Q: How can a small helical binder cover a long, exposed strip of hydrophobic side chains while accommodating the charged and polar groups along its edges? That is the problem posed by this site on a DUF3782 domain-containing protein from Cyanophyceae.

Target sequence: MTEQITIQDIYALFRESEQQRQEYQRIAEQEMADLRKIVAQTNKQVGGLTSRWGEFVENLIKPAAAKLFKEQGIDVHHTALRVDAQDEKGSIEIDILVENTNEVVAIEVKSHLEVRDIKRFLQTLERFKEAFPKYQNYKLYGAVAGIKIDERSDLFATQEGLFVIAPAGDSVIIANSQILEPRIW

Starting minibinder, 66 residues: SAEAKRYMRLFREELAILHPLIAEQKYGFDNVGEVPPSKIEATMRALLNTNEAVNMYLRKAIRAAQ

Modelled complex:
Amino acid sequence: MTEQITIQDIYALFRESEQQRQEYQRIAEQEMADLRKIVAQTNKQVGGLTSRWGEFVENLIKPAAAKLFKEQGIDVHHTALRVDAQDEKGSIEIDILVENTNEVVAIEVKSHLEVRDIKRFLQTLERFKEAFPKYQNYKLYGAVAGIKIDERSDLFATQEGLFVIAPAGDSVIIANSQILEPRIW
Amino acid sequence: SAEAKRYMRLFREELAILHPLIAEQKYGFDNVGEVPPSKIEATMRALLNTNEAVNMYLRKAIRAAQ
């Protein structure tokens, strides 16, 4: 009934155990590769929608710009999209500029607005008149627009004197208009 | 580990919610005028929140497996 275990039987057990380990490793590697593909595809799709959100909000703000800021005492005459300048210190890009003869509002559009984005935008506003000398004697205002705004980001933007623009029905509103003291740069 | 498996389950559940939101948002952007801006905004908000959860659970699962 009981068979003697040979050295070959022992080697066979070790080979089988190593084959099982290698098969488990191969399966895990395949599953990791599949997961990486799913995550990469999902991230690409979300990134594409984030870009389309920016375009969507810009298209809402442009026709609404005069109404949006008239309430704030800014009689908008012109709106420009994706305005850029380059100087010796580098490049600067503004998503939306709205202006009249003596006032200009620079608007930054983000899908997820974080405090770091607002800080970066504030630095852009500090450089604005250097990069765009035609506005040297203008009153410069700043605004941010976002769909996902952390509570800290909303408070920080308001404390820094930035307009916060949000979607409302078929258009946009200035969400912090009742509590904001707009800063002039 | 059991913790890693739990986070992977949560990751997969959120991912299953995320993909329909991606499709819905794409439809909304492709049909501006018929889909109200308020709906496009609400779907985008849900999409971003769900995507954040997906990435959070994946990171937690990886950390728990180490």

A: The binder lays two helices along a helical stretch of the target and reaches the nearby loops. All structures and outcomes here are computed predictions about that interface, not measurements.

Q: What does R45L do in the binder's second helix?

A: It is expected to reduce affinity sharply. R45 rests against target I147 and hydrogen-bonds to its backbone. Leucine cannot make that bond, which may be why the variant has no reliable predicted placement. R45 stays.

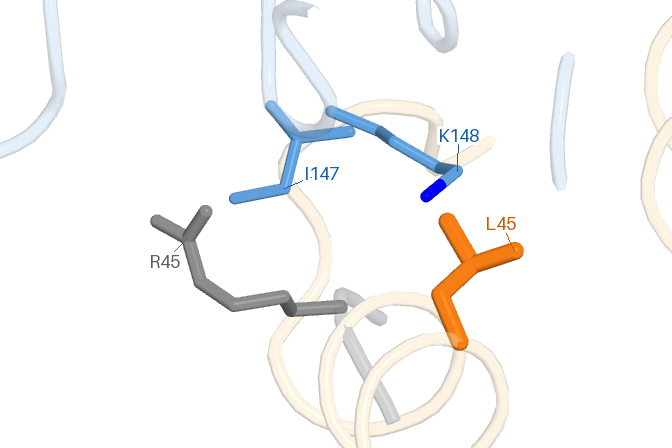
R45L is overlaid on the earlier pose near target I147 and K148, with the old side chain gray, the new one orange and target residues blue. Dashes in these pictures mark polar contacts in a single prediction; the text follows the consensus of the predictions, so the two can differ.

Q: And I40M, in the same helix?

A: This mutation is expected to enhance affinity, giving the best design so far. Both side chains touch target W53 and F56. Flexible methionine may fit these rings better here, but polar contacts with target R52 and K148 disappear elsewhere, so the contacts leave the gain unexplained.

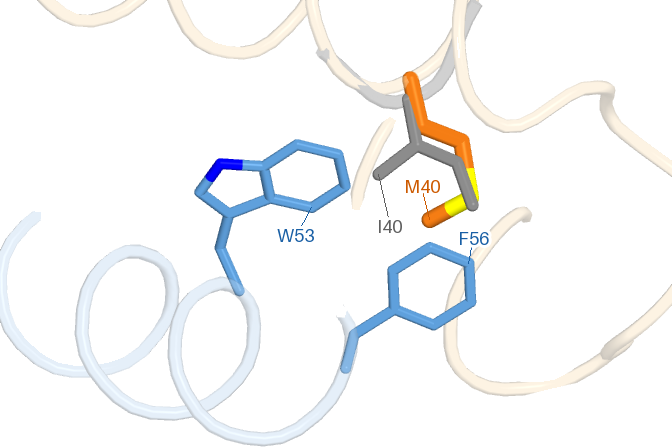
I40M is shown with target W53 and F56.

Q: What about V54E, farther along?

A: A large drop in affinity is expected, so valine stays. V54 only grazes target V39, yet the glutamate variant cannot be docked with confidence. A charge beside the hydrophobic strip may be costly.

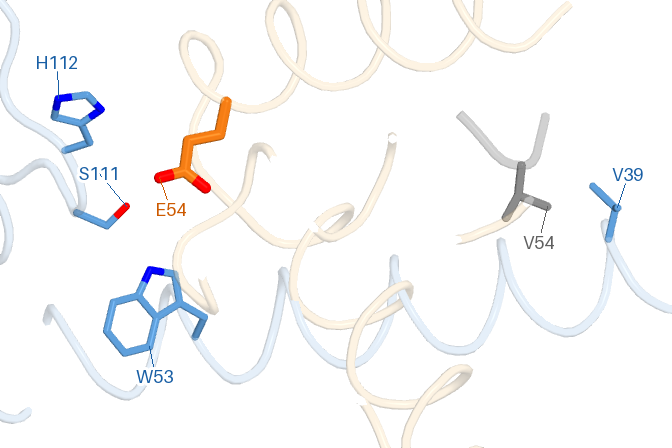
V54E is overlaid on the earlier pose with target V39, W53, S111 and H112.

Q: How does E41N fare?

A: It is expected to enhance affinity greatly and is carried forward with M40. E41 lies against target W53, I147 and K148, whereas N41 hydrogen-bonds to W53 and touches I147 and P167. A shorter, neutral amide probably suits this largely nonpolar corner better than a carboxylate. The binder's backbone also gains hydrogen bonds to target R52 and D170.

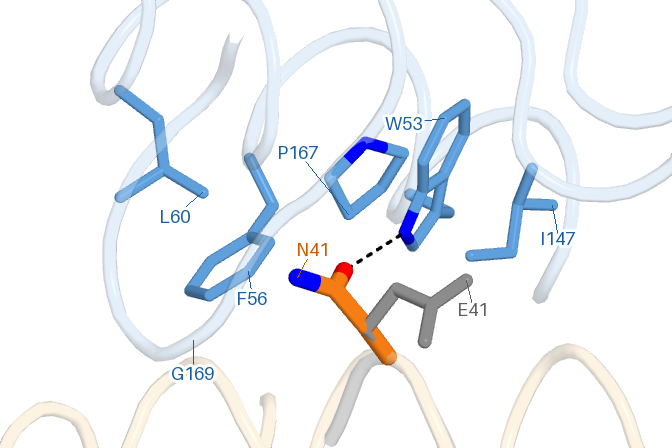
E41N is shown among target residues including W53, I147 and P167.

Q: Suppose K26R, F29W, D30G and S38Y come together?

A: The combination is expected to reduce affinity severely and is dropped, with no convincing pose emerging. Beforehand, binder K26 skims target L49 and R52, F29 nestles among L49, R52, W53 and F56, D30 forms a salt bridge with R52, and S38 hydrogen-bonds to target D170. Larger rings could crowd the site, and glycine removes a charge and may loosen the helix, but no single mutation can be blamed.

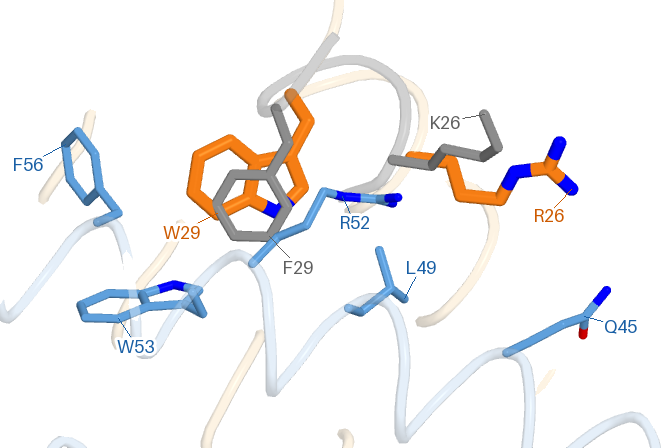
F29W and K26R are shown with target Q45, L49, R52, W53 and F56.

Q: What happens with L18E, in the first helix?

A: Predicted affinity falls steeply, and leucine is retained. L18 leans on target T42, while the variant has no dependable bound arrangement. Glutamate would probably have to shed water there with no positive partner to compensate.

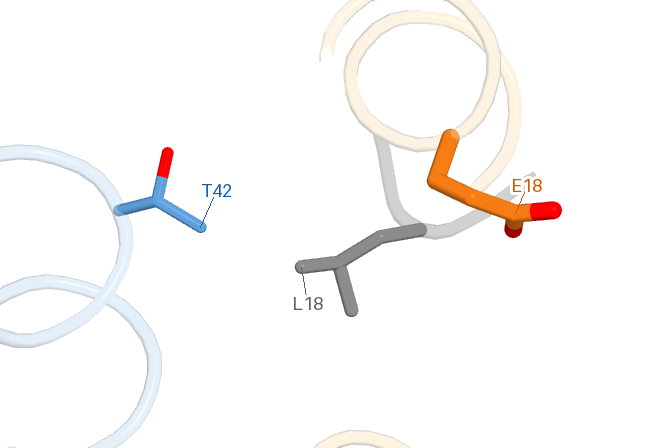
L18E is overlaid on the earlier pose beside target T42.

Q: And L47V, in the second?

A: It is expected to reduce affinity greatly, so the best design so far is unchanged. L47 contacts target V46, and with valine the binder's placement becomes uncertain. Shorter reach may matter in this particular sequence, though the contacts cannot establish that.

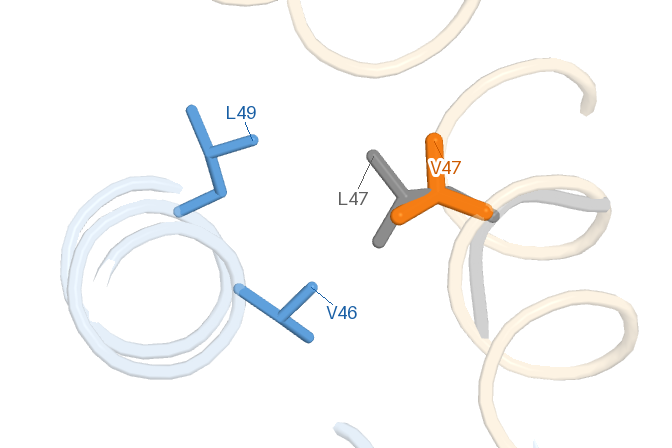
L47V is overlaid on the earlier pose near target V46 and L49.

Q: What does F11A do in the first helix?

A: Affinity is expected to stay about level, and the mutation is not adopted. F11 covers target L35 and V39, while alanine reaches only L35. New contacts from binder M8 to target E31 and M32, and from binder R12 to L35, may offset the missing ring.

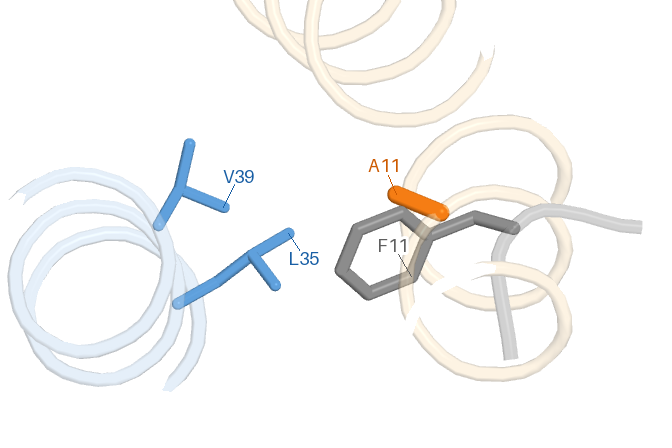
F11A is shown beside target L35 and V39.

Q: How about M44I, in the second helix?

A: A substantial loss of affinity is predicted, so methionine remains. M44 lies across target L49, T50 and W53, whereas isoleucine meets W53, F56 and I147. Although some contacts form elsewhere, binder N41 loses its hydrogen bond to W53, and binder L47 leaves target V46. Branching near the backbone seems to disturb the surrounding fit.

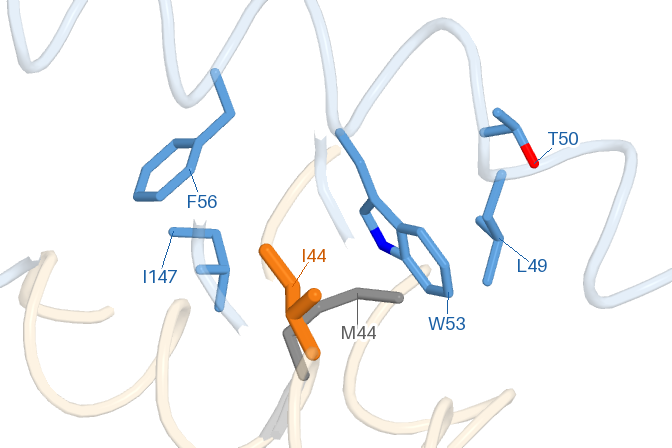
M44I is shown with target L49, T50, W53, F56 and I147.

Q: And F29L, late in the first helix?

A: This is also expected to reduce affinity markedly, and F29 stays. Leucine preserves the contacts with target L49 and R52, including the backbone hydrogen bond, but loses W53 and F56. That suggests phenylalanine's value lies in reaching those aromatic rings.

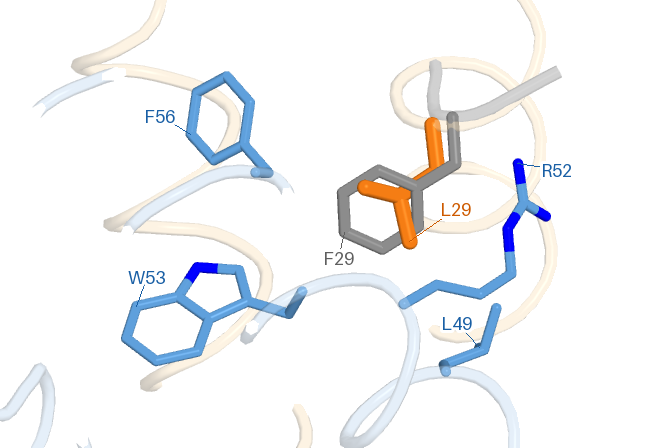
F29L is shown with target L49, R52, W53 and F56.

Q: What comes of combining K5E, F11I, M40I and L47V?

A: Together they are expected to enhance affinity, and all four enter the best design so far. Binder position 5 has no lasting target contact either way. I11 keeps target L35 but loses V39, position 40 returns to isoleucine and still meets target F56, and V47 touches target L49 as well as V46. Binder M8 and L15 gain contacts, while I62 loses one. No mutation can take individual credit, and the contrast with L47V alone suggests that its effect depends on the rest of the sequence.

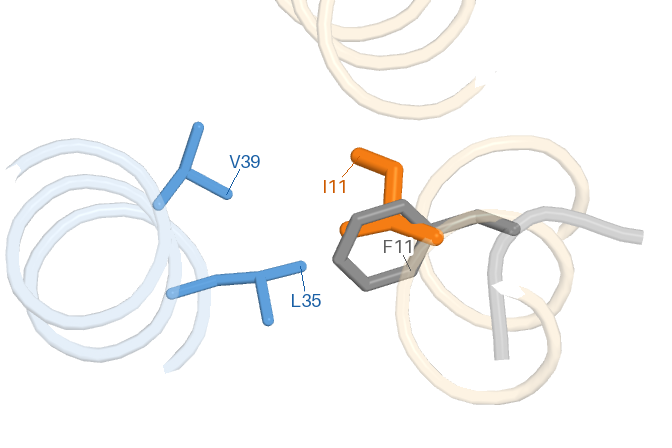
F11I is shown beside target L35 and V39.

Q: What about S38Q, near the start of the second helix?

A: Little change in affinity is expected, so serine is kept. Glutamine loses the side-chain hydrogen bond to target D170 but retains the backbone one and the contact with target G169. The backbone may be what counts here.

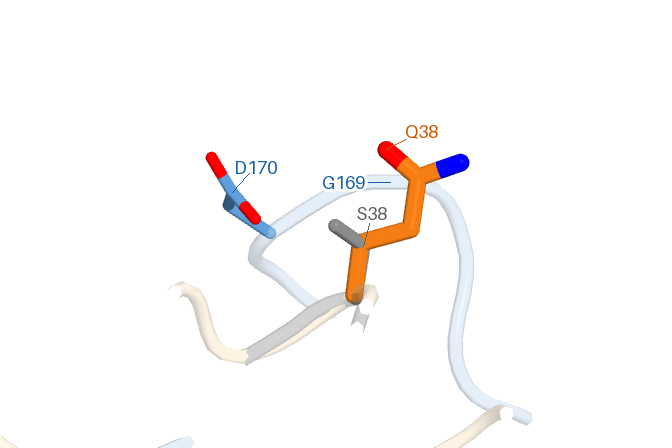
S38Q is shown with target G169 and D170.

Q: How do E5I, L48F, L58V and A61V fare together?

A: They are expected to reduce affinity considerably, and none is kept. Binder position 5 still lacks a stable contact. F48 adds target H112 to S111 and K148, V58 keeps target V39 but loses R36, and V61 adds target L35 to M32. Binder M44 and I62 also lose contact with target T50 and R36, respectively. Redistributing bulk may unsettle the second helix, though the effects cannot be separated.

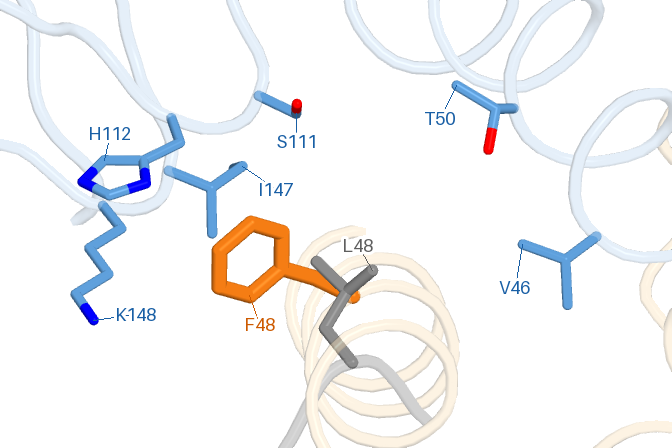
L48F is shown among target residues including S111, H112 and K148.

Q: And N49D, midway along that helix?

A: Predicted affinity is essentially unchanged, and asparagine stays. Its hydrogen bond to target K148 becomes a salt bridge with aspartate, but binder R45 also comes close to that lysine. Repulsion between the positive charges may cancel the benefit.

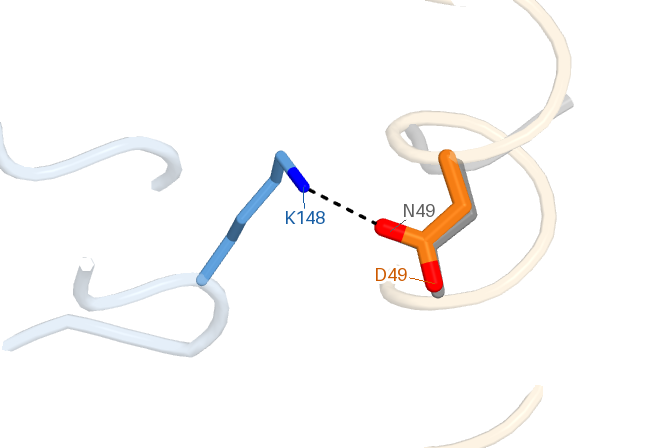
N49D is shown beside target K148.

Q: What about I11L, F29Y, N41R and A61Q together?

A: A large reduction in affinity is expected, with no trustworthy pose, and the set is rejected. Beforehand, binder I11 and A61 touch target L35 and M32, respectively, F29 meets the target's aromatic rings, and N41 hydrogen-bonds to W53. A long, charged arginine could fit that corner poorly, but any of the four may contribute.

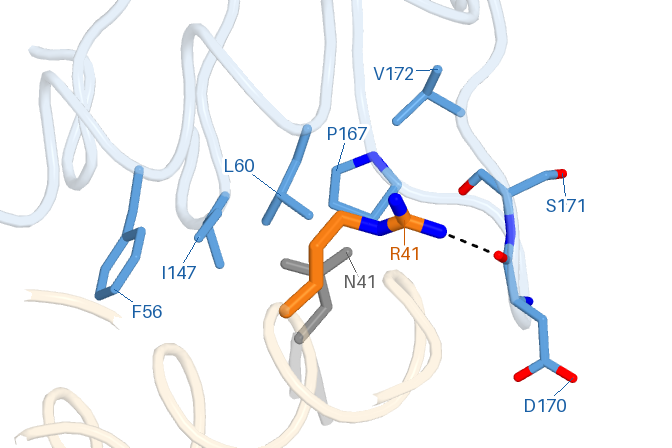
N41R is shown among target residues including F56, I147, P167 and D170.

Q: Which design is best overall?

A: It carries K5E, F11I, E41N and L47V relative to the start. Its interface is confidently modelled, and its expected affinity is far higher.

Final sequence: SAEAERYMRLIREELAILHPLIAEQKYGFDNVGEVPPSKINATMRAVLNTNEAVNMYLRKAIRAAQ

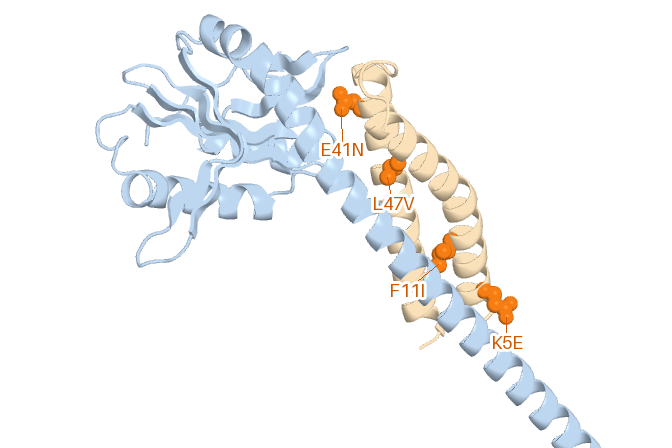
The final complex shows the target in pale blue and the binder in pale orange, with side chains that differ from the start as orange spheres.

Q: So what does this target want from a binder?

A: The predictions favor hydrophobic coverage around target L49, W53 and F56, supplied by the binder's aromatic F29 and flexible M44, with neutral N41 hydrogen-bonding to W53. They also favor nonpolar side chains at binder positions 18 and 54, and arginine at 45 beside target I147. At the edges, binder D30 and E52 pair with target R52 and K148, though neither is varied alone.

Binder positions 11, 38 and 49 tolerate some change, while the preferred hydrophobic residues at 40 and 47 appear to depend on context. The predictions argue against glutamate at 18, 41 or 54, leucine at 29 or 45, and isoleucine at 44.